A binder facing a surface made largely of β-strands has a twofold chemical problem: it must satisfy exposed backbone groups with hydrogen bonds, and it must fit its side chains among polar, charged and nonpolar neighbours. Here the surface belongs to a quercetin dioxygenase-like cupin family protein from the Terrabacteria group, and the binder is a nanobody. All structures and binding outcomes below are computed, and none is measured.

Target sequence: MPHLNVRRIVTGHDSEGNAVIREDKTMETKVLGAEAEMVLAWTTAEFPSDNSDEFDGALREVRRVSPGGSVLQFVTMHPHTASKHHRTHSLDYGIVLEGHVTLQLDNGEETVCGPGDVVIQRGTIHTWRNDTDEPTKVAFILLDAKPVEIAGKVLEPEN

Starting nanobody: QVQLVESGGGLVQAGGSLRLSCAASGRTSSIQAMGWFRQAQGKEREFVATIGWIGGSTYYTNSVKGRFTISRDDATNTVYLQMNSLKPEDTAIYYCAAIVADGMFSYISESSYDYWGQGTQVTVSS

Structure prediction before any mutation:
Amino acid sequence: MPHLNVRRIVTGHDSEGNAVIREDKTMETKVLGAEAEMVLAWTTAEFPSDNSDEFDGALREVRRVSPGGSVLQFVTMHPHTASKHHRTHSLDYGIVLEGHVTLQLDNGEETVCGPGDVVIQRGTIHTWRNDTDEPTKVAFILLDAKPVEIAGKVLEPEN
Amino acid sequence: QVQLVESGGGLVQAGGSLRLSCAASGRTSSIQAMGWFRQAQGKEREFVATIGWIGGSTYYTNSVKGRFTISRDDATNTVYLQMNSLKPEDTAIYYCAAIVADGMFSYISESSYDYWGQGTQVTVSS
Repeated sequence: MPHLNVRRIVTGHDSEGNAVIREDKTMETKVLGAEAEMVLAWTTAEFPSDNSDEFDGALREVRRVSPGGSVLQFVTMHPHTASKHHRTHSLDYGIVLEGHVTLQLDNGEETVCGPGDVVIQRGTIHTWRNDTDEPTKVAFILLDAKPVEIAGKVLEPEN
Repeated sequence: QVQLVESGGGLVQAGGSLRLSCAASGRTSSIQAMGWFRQAQGKEREFVATIGWIGGSTYYTNSVKGRFTISRDDATNTVYLQMNSLKPEDTAIYYCAAIVADGMFSYISESSYDYWGQGTQVTVSS
């Protein structure tokens, strides 16, 4: 049984402009082997977002970053797991909802994050680790961002 | 791909020490973690210790914590397992393994380890 359950409520407007609930459902969880579970809750493809568009943003095909737009996803990491050490060209908000996760950067720099903590990931190369015996749950918002440039050098998206 | 060569196994008295080595070669730039597993006769292979390739974070199974130390030499892509205060129950074939998977992995699960050495026998006499 998946540990990750996400109820998604999407609002919208009827033909007379009244605010309504368009959809209220538990999202299907993508099981990523024995290591993780993921729900893609929404995406946008431009800023400002077009709220007159009736397209369900969870149906947009995105890899990690939505060009010109945003991604909202939820991830559970199972105990004693880690992600690949990598970089994306995005501004990420990581909000820990349950459990504890370690954010690992370069040169041994790391910190443990728990429920209610917020990570602002500014295009930094990183690894997420769950070194605990309990699953974690983290909400991630990824906003498309310019590549990071340090002293005239663009930092690459992968390591 | 990645090749792993273990050395350092042997026979030692209870209370003694051994140091295992595992040299990695080939496409080592893709390694995410390296670890040690062991298999005693008649038992399933079990996790012993792991070290992350980036940052060097370590994790140990409880039965070896405080007695075994995993470390690595960045220059030679070699991982060591220093085994102190050895007990007869540490007798096993010790395997070095490496994770190169792209994406999420479990560093204690043998199914996440993509490459394995041939194993080296450690025998602890009472």

Numbering runs sequentially along each chain and follows no antibody scheme. In the starting model, the nanobody's CDR3 lies along the target from His80 to Lys84, with CDR1 and CDR2 adding contacts nearby. Each design makes one mutation in the baseline, the best binder so far. Mutated residues belong to the nanobody and their contact partners to the target; other nanobody residues are identified as such.

The first design has methionine in place of Tyr107, a CDR3 residue that pairs backbones with His80, packs against His80 and Thr81, and hydrogen-bonds to Asp131. Predicted binding is worse than the baseline's. Methionine retains only the backbone bond, so the lost ring packing and polar contact probably account for the decline.

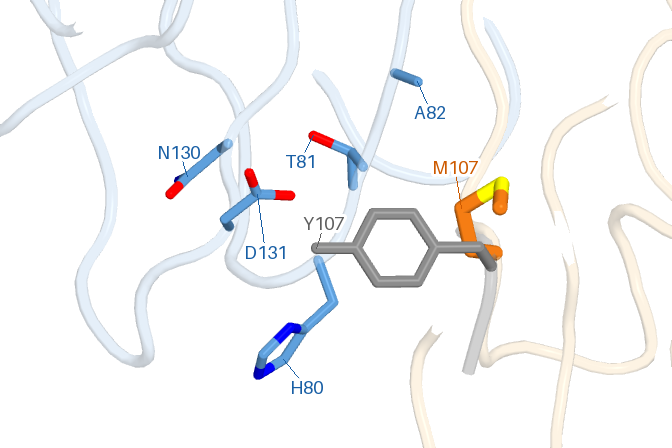
Methionine in place of Tyr107 near the target's His80, Thr81 and Asp131, with the old side chain gray, the new one orange and target residues blue. In every panel, a dashed line is a polar contact in that particular model; the text counts only contacts that most of the models share.

Met104, also in CDR3, rests against Glu35, Ala36, Met77, Ala82 and Ser83. If we introduce tryptophan in its place, the model shows tighter binding, and this becomes the baseline. Tryptophan gives up Glu35 but reaches Leu32, Val75 and Trp128, while the nanobody's Gln32 now packs against Lys84. The broad indole seems to fill a largely nonpolar pocket more completely.

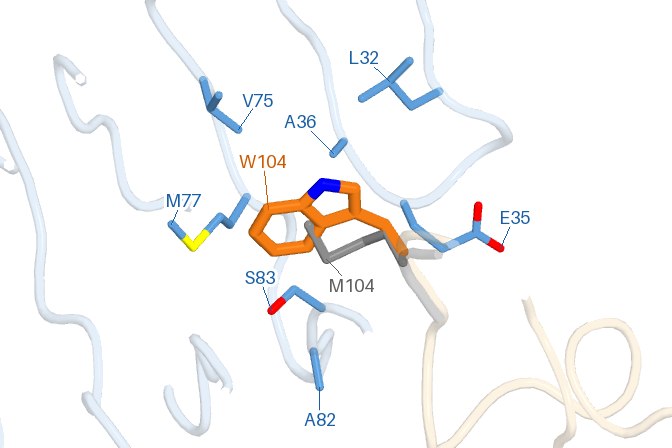
Tryptophan in place of Met104, among the target's Leu32, Ala36, Val75 and Met77.

Neighbouring Phe105 both packs against Ala82 and pairs with its backbone. The binder bearing threonine in place of Phe105 is predicted to engage the target far less tightly than the baseline does. No reliable bound arrangement emerges, so it is only a guess that the small, branched side chain cannot replace the ring's surface.

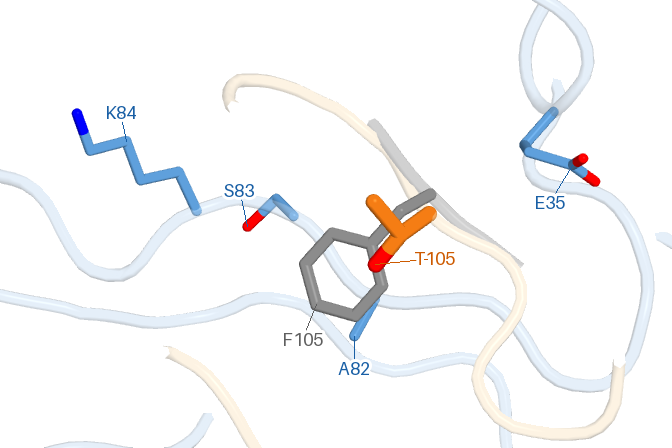
Threonine in place of Phe105, with the target's Ala82 and Ser83.

The variant with asparagine in place of Tyr107, which contacts His80, Thr81 and Asp131, suffers a large loss of predicted affinity. Again the model cannot place the binder with confidence. Asparagine can donate hydrogen bonds but may be too short to reach Asp131.

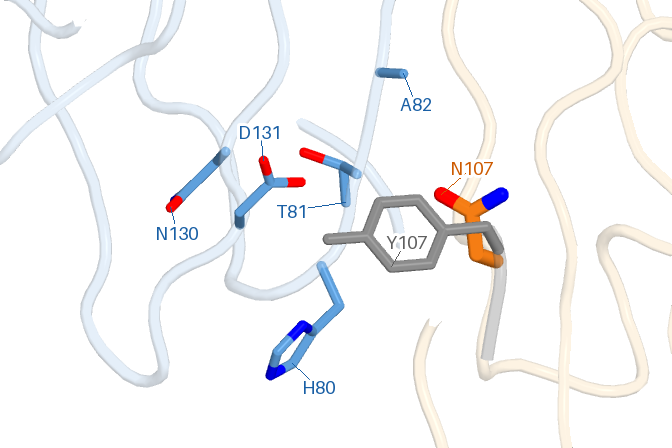
Asparagine in place of Tyr107, with the target's His80, Thr81 and Asp131.

Gly103 in CDR3 forms a backbone hydrogen bond with Lys84. With histidine in place of Gly103, predicted binding is poorer. The bond disappears, and histidine merely grazes Gly33, Ala82, Ser83 and Lys84. A bulky side chain may prevent the close approach that glycine allows.

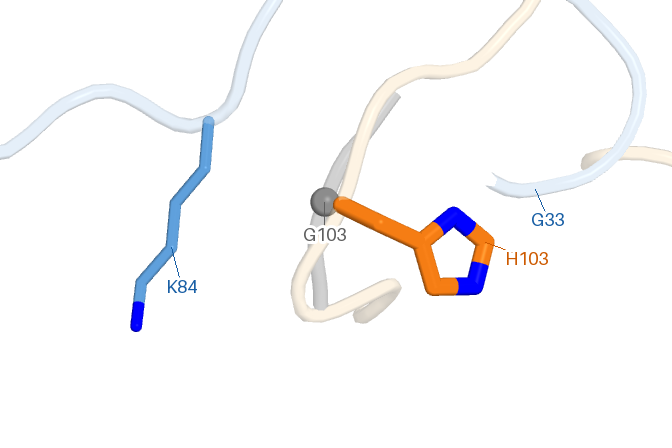
Histidine in place of Gly103, near the target's Gly33 and Lys84.

Next comes tyrosine in place of Phe105, the partner of Ala82. The prediction is better, and this design becomes the baseline. Tyrosine keeps the Ala82 contacts and adds packing against Ser83. Its hydroxyl shows no hydrogen bond to the target, so the contacts offer little explanation.

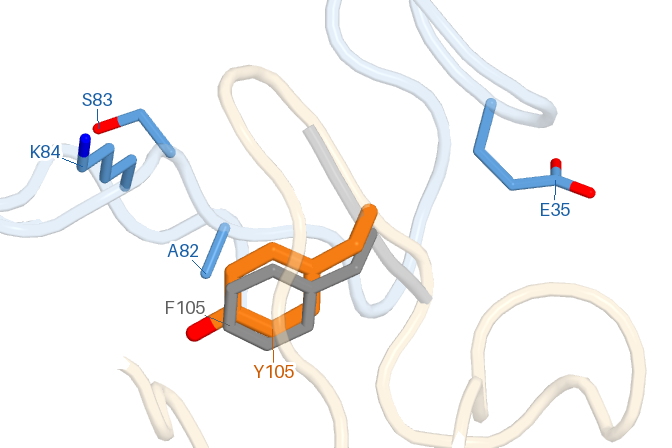
Tyrosine in place of Phe105, beside the target's Ala82 and Ser83.

Tyr107 now hydrogen-bonds to both His80 and Asp131 and packs against His80 and Thr81. If we put arginine in its place, modelled binding holds steady, and tyrosine stays. Arginine keeps the backbone pairing and forms a salt bridge with Asp131. That may offset the lost ring packing, the nearby positive charge of Arg129 and the loss of a bond from the nanobody's Ser106 to His80.

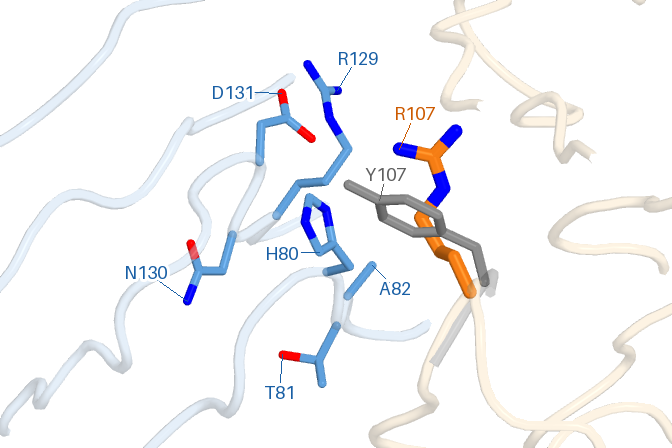
Arginine in place of Tyr107, near the target's His80, Arg129 and Asp131.

In the baseline, Ser106 of CDR3 touches Glu35 and hydrogen-bonds to the His80 backbone. The binder bearing histidine in place of Ser106 is expected to hold the target far less tightly. Histidine packs against Glu35, His80 and Thr81 and bonds to the Pro79 backbone instead. The nanobody's CDR2 gains contacts, but its Gln32 loses Lys84 and His85, and its Trp104 loses Val75. The ring appears to shift the whole binder, outweighing the local gains.

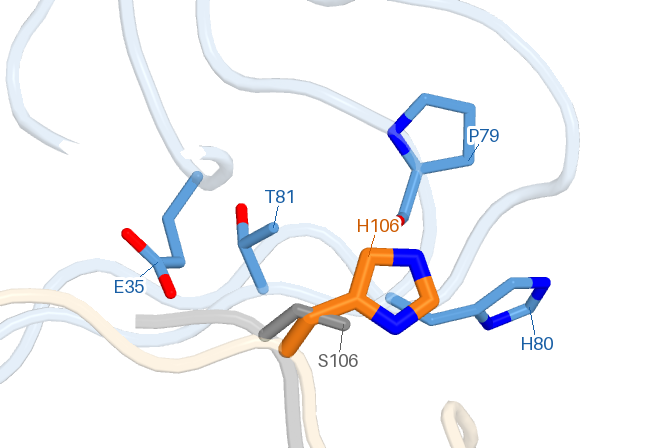
Histidine in place of Ser106, among the target's Glu35, Pro79, His80 and Thr81.

Ile108, further along CDR3, packs against His80. The variant with serine in place of Ile108 loses predicted affinity. Serine makes no lasting contact, and despite some new packing elsewhere, the nanobody's Ser106 and Tyr107 each lose a hydrogen bond to His80. Isoleucine probably braces this end of the loop.

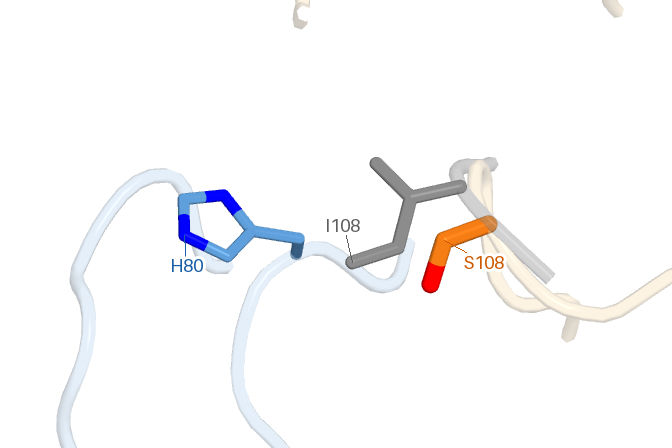
Serine in place of Ile108, near the target's His80.

In CDR2, Ile54 packs against His85 and bonds through its backbone to the target's Gln104. With phenylalanine in place of Ile54, computed binding improves, and the mutation joins the baseline. The partners are unchanged, so the reason is uncertain; a flat ring may meet the imidazole of His85 better than a branched chain does.

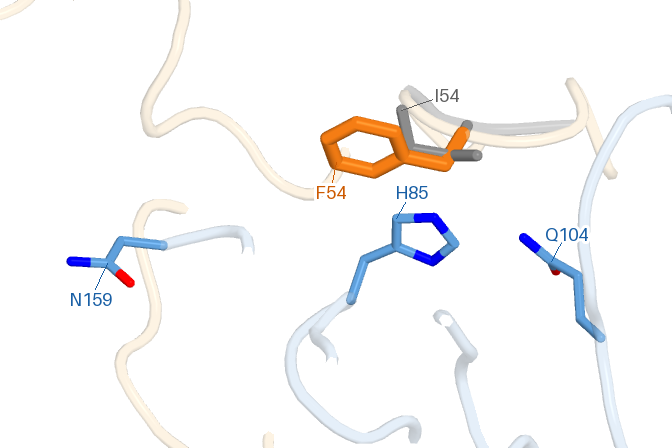
Phenylalanine in place of Ile54, near the target's His85 and Gln104.

Asp102 in CDR3 forms salt bridges with Arg63 and Lys84. Serine in place of Asp102 gives a prediction equivalent to the baseline's. Both bridges vanish, and a hydrogen bond from the residue's backbone to Arg64 appears. The ion pairs may be worth little once the cost of shedding water is paid.

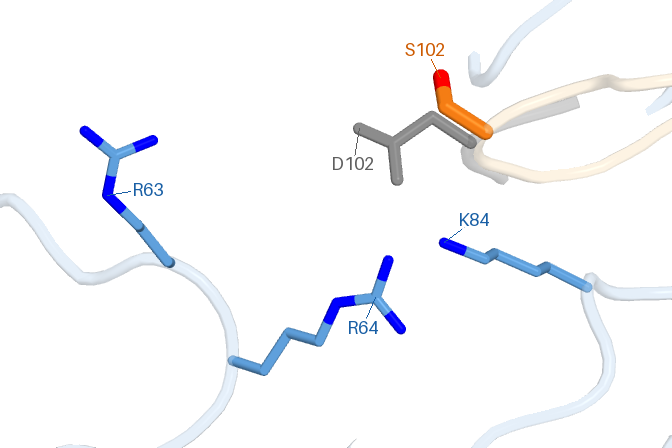
Serine in place of Asp102, with the target's Arg63, Arg64 and Lys84.

If we instead introduce glutamine in place of Asp102, partner of those same basic residues, predicted binding is steady. Glutamine hydrogen-bonds to Lys84 and, through its backbone, to Arg64. Neutral polar contacts evidently can substitute here.

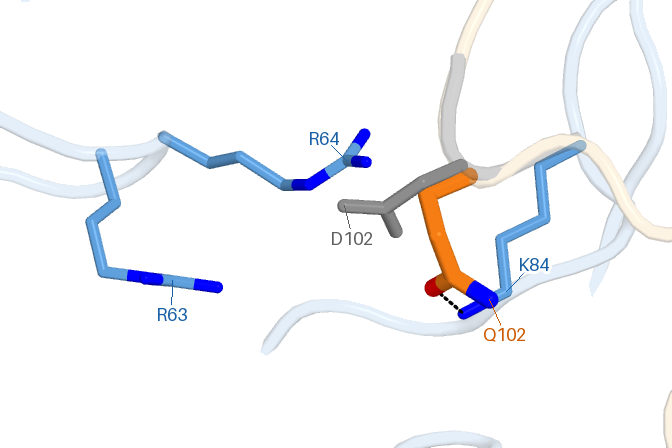
Glutamine in place of Asp102, with the target's Arg63, Arg64 and Lys84.

Glutamate in place of Asp102 lengthens the acid that faces Arg63 and Lys84. This binder is predicted to engage the target about as tightly as the baseline does. It bridges to Lys84, loses Arg63 and makes the backbone bond to Arg64. With no replacement offering an advantage, aspartate stays.

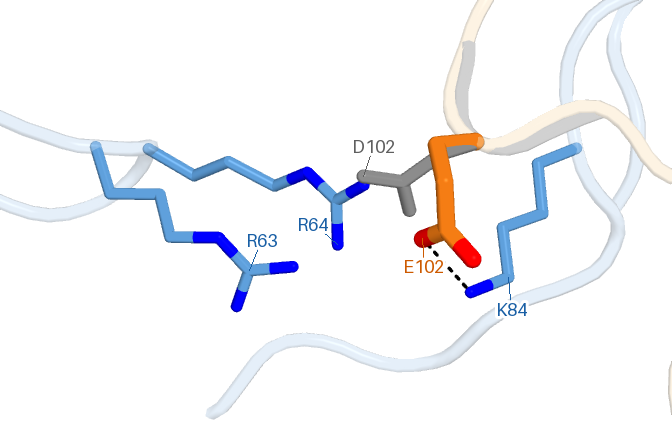
Glutamate in place of Asp102, with the target's Arg63, Arg64 and Lys84.

Ser109 in CDR3 has no persistent contact with the target. The variant with alanine in place of Ser109 keeps its predicted affinity and is not adopted. Alanine also stays clear of the target, suggesting that the hydroxyl is dispensable.

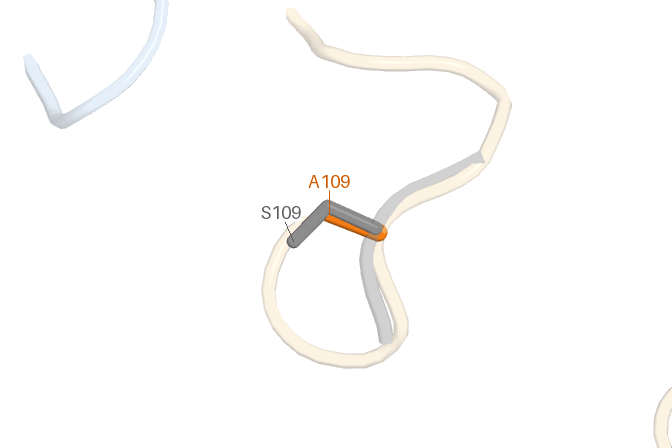
Alanine in place of Ser109, with no target residue close enough to be drawn.

Phenylalanine in place of Tyr105 reverses an earlier mutation at the Ala82 contact, now with the nanobody's Phe54 present. Binding is likely to be comparable, the model indicates, and tyrosine stays. Phenylalanine keeps the Ala82 contacts and also touches Ser83. Tyrosine's earlier advantage therefore cannot be firmly assigned to its hydroxyl or to Ser83 packing.

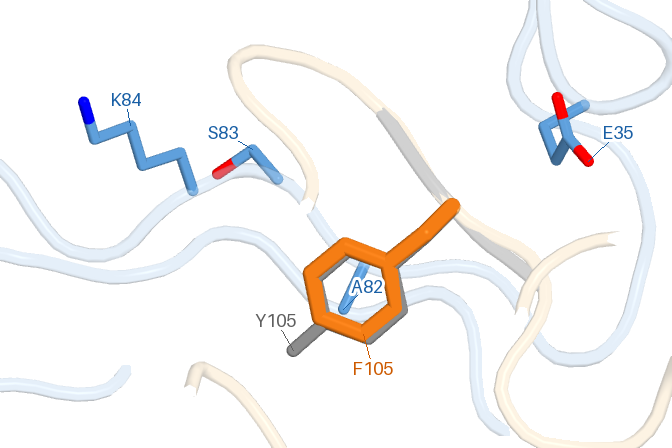
Phenylalanine in place of Tyr105, beside the target's Ala82 and Ser83.

Threonine in place of Tyr105, which packs on and pairs with Ala82, gives a far worse prediction. The backbone bond survives, but the packing does not. Elsewhere in the nanobody, Ser57 gains a bond to Arg129, while Trp104 loses Val75 and Tyr107 loses a bond to His80. The ring seems to help seat its neighbours.

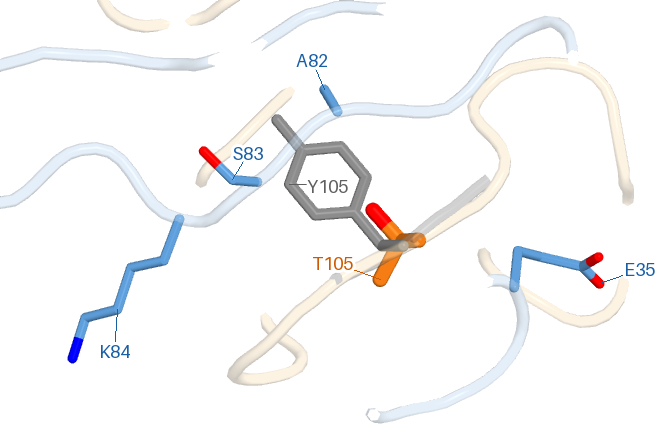
Threonine in place of Tyr105, near the target's Ala82 and Ser83.

If we introduce aspartate in place of Ser106, which contacts Glu35 and the His80 backbone, modelled binding loosens. Aspartate still touches Glu35, but its position's bond to His80 is gone, as is one from the nanobody's Tyr107, although its Ser57 gains contact with Arg129. A carboxylate cannot donate a hydrogen bond as serine does, and probably repels Glu35.

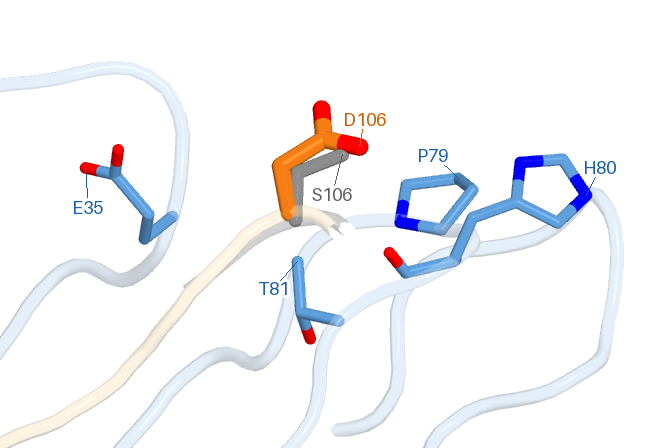
Aspartate in place of Ser106, near the target's Glu35 and His80.

The binder bearing glutamate in place of Tyr105, the ring against Ala82, is predicted to engage the target far less tightly than the baseline does. Glutamate keeps only the backbone bond. Despite new contacts from the nanobody's Ser57 and Asp102, its Gly103 loses the pairing with Lys84, and its Trp104 and Tyr107 give way as they do with threonine. Losing the ring is the likely common cause, perhaps aggravated by nearby Glu35.

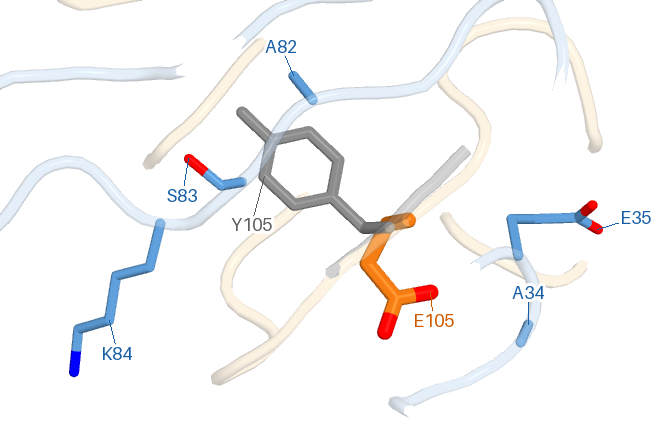
Glutamate in place of Tyr105, near the target's Glu35, Ala82 and Lys84.

The best design overall carries Phe54, Trp104 and Tyr105. Its predicted binding is far better than the starting nanobody's, and its interface is modelled with confidence.

Final nanobody: QVQLVESGGGLVQAGGSLRLSCAASGRTSSIQAMGWFRQAQGKEREFVATIGWFGGSTYYTNSVKGRFTISRDDATNTVYLQMNSLKPEDTAIYYCAAIVADGWYSYISESSYDYWGQGTQVTVSS

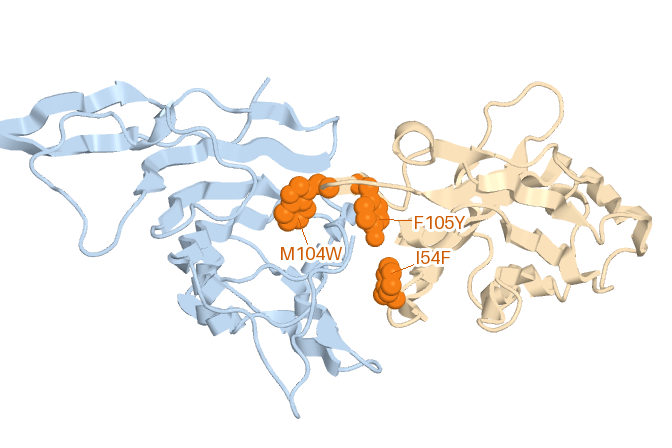
The final complex, with the target pale blue, the binder pale orange and side chains that differ from the start as orange spheres.

For this target, the predictions favor a CDR3 whose residues 103, 105 and 107 pair with the backbones of the target's Lys84, Ala82 and His80. Along that loop they favor glycine at 103, tryptophan at 104 to fill the nonpolar pocket, and an aromatic ring at 105. Serine suits 106, tyrosine or arginine at 107 reaches the target's Asp131, and isoleucine at 108 covers its His80. In CDR2, phenylalanine at 54 is preferred against the target's His85. Position 102 accepts several polar side chains, and 109 accepts alanine. The predictions argue against bulk at 103, bulk or negative charge at 106, a nonaromatic residue at 105, a side chain at 107 that cannot bond to Asp131, and a small polar residue at 108.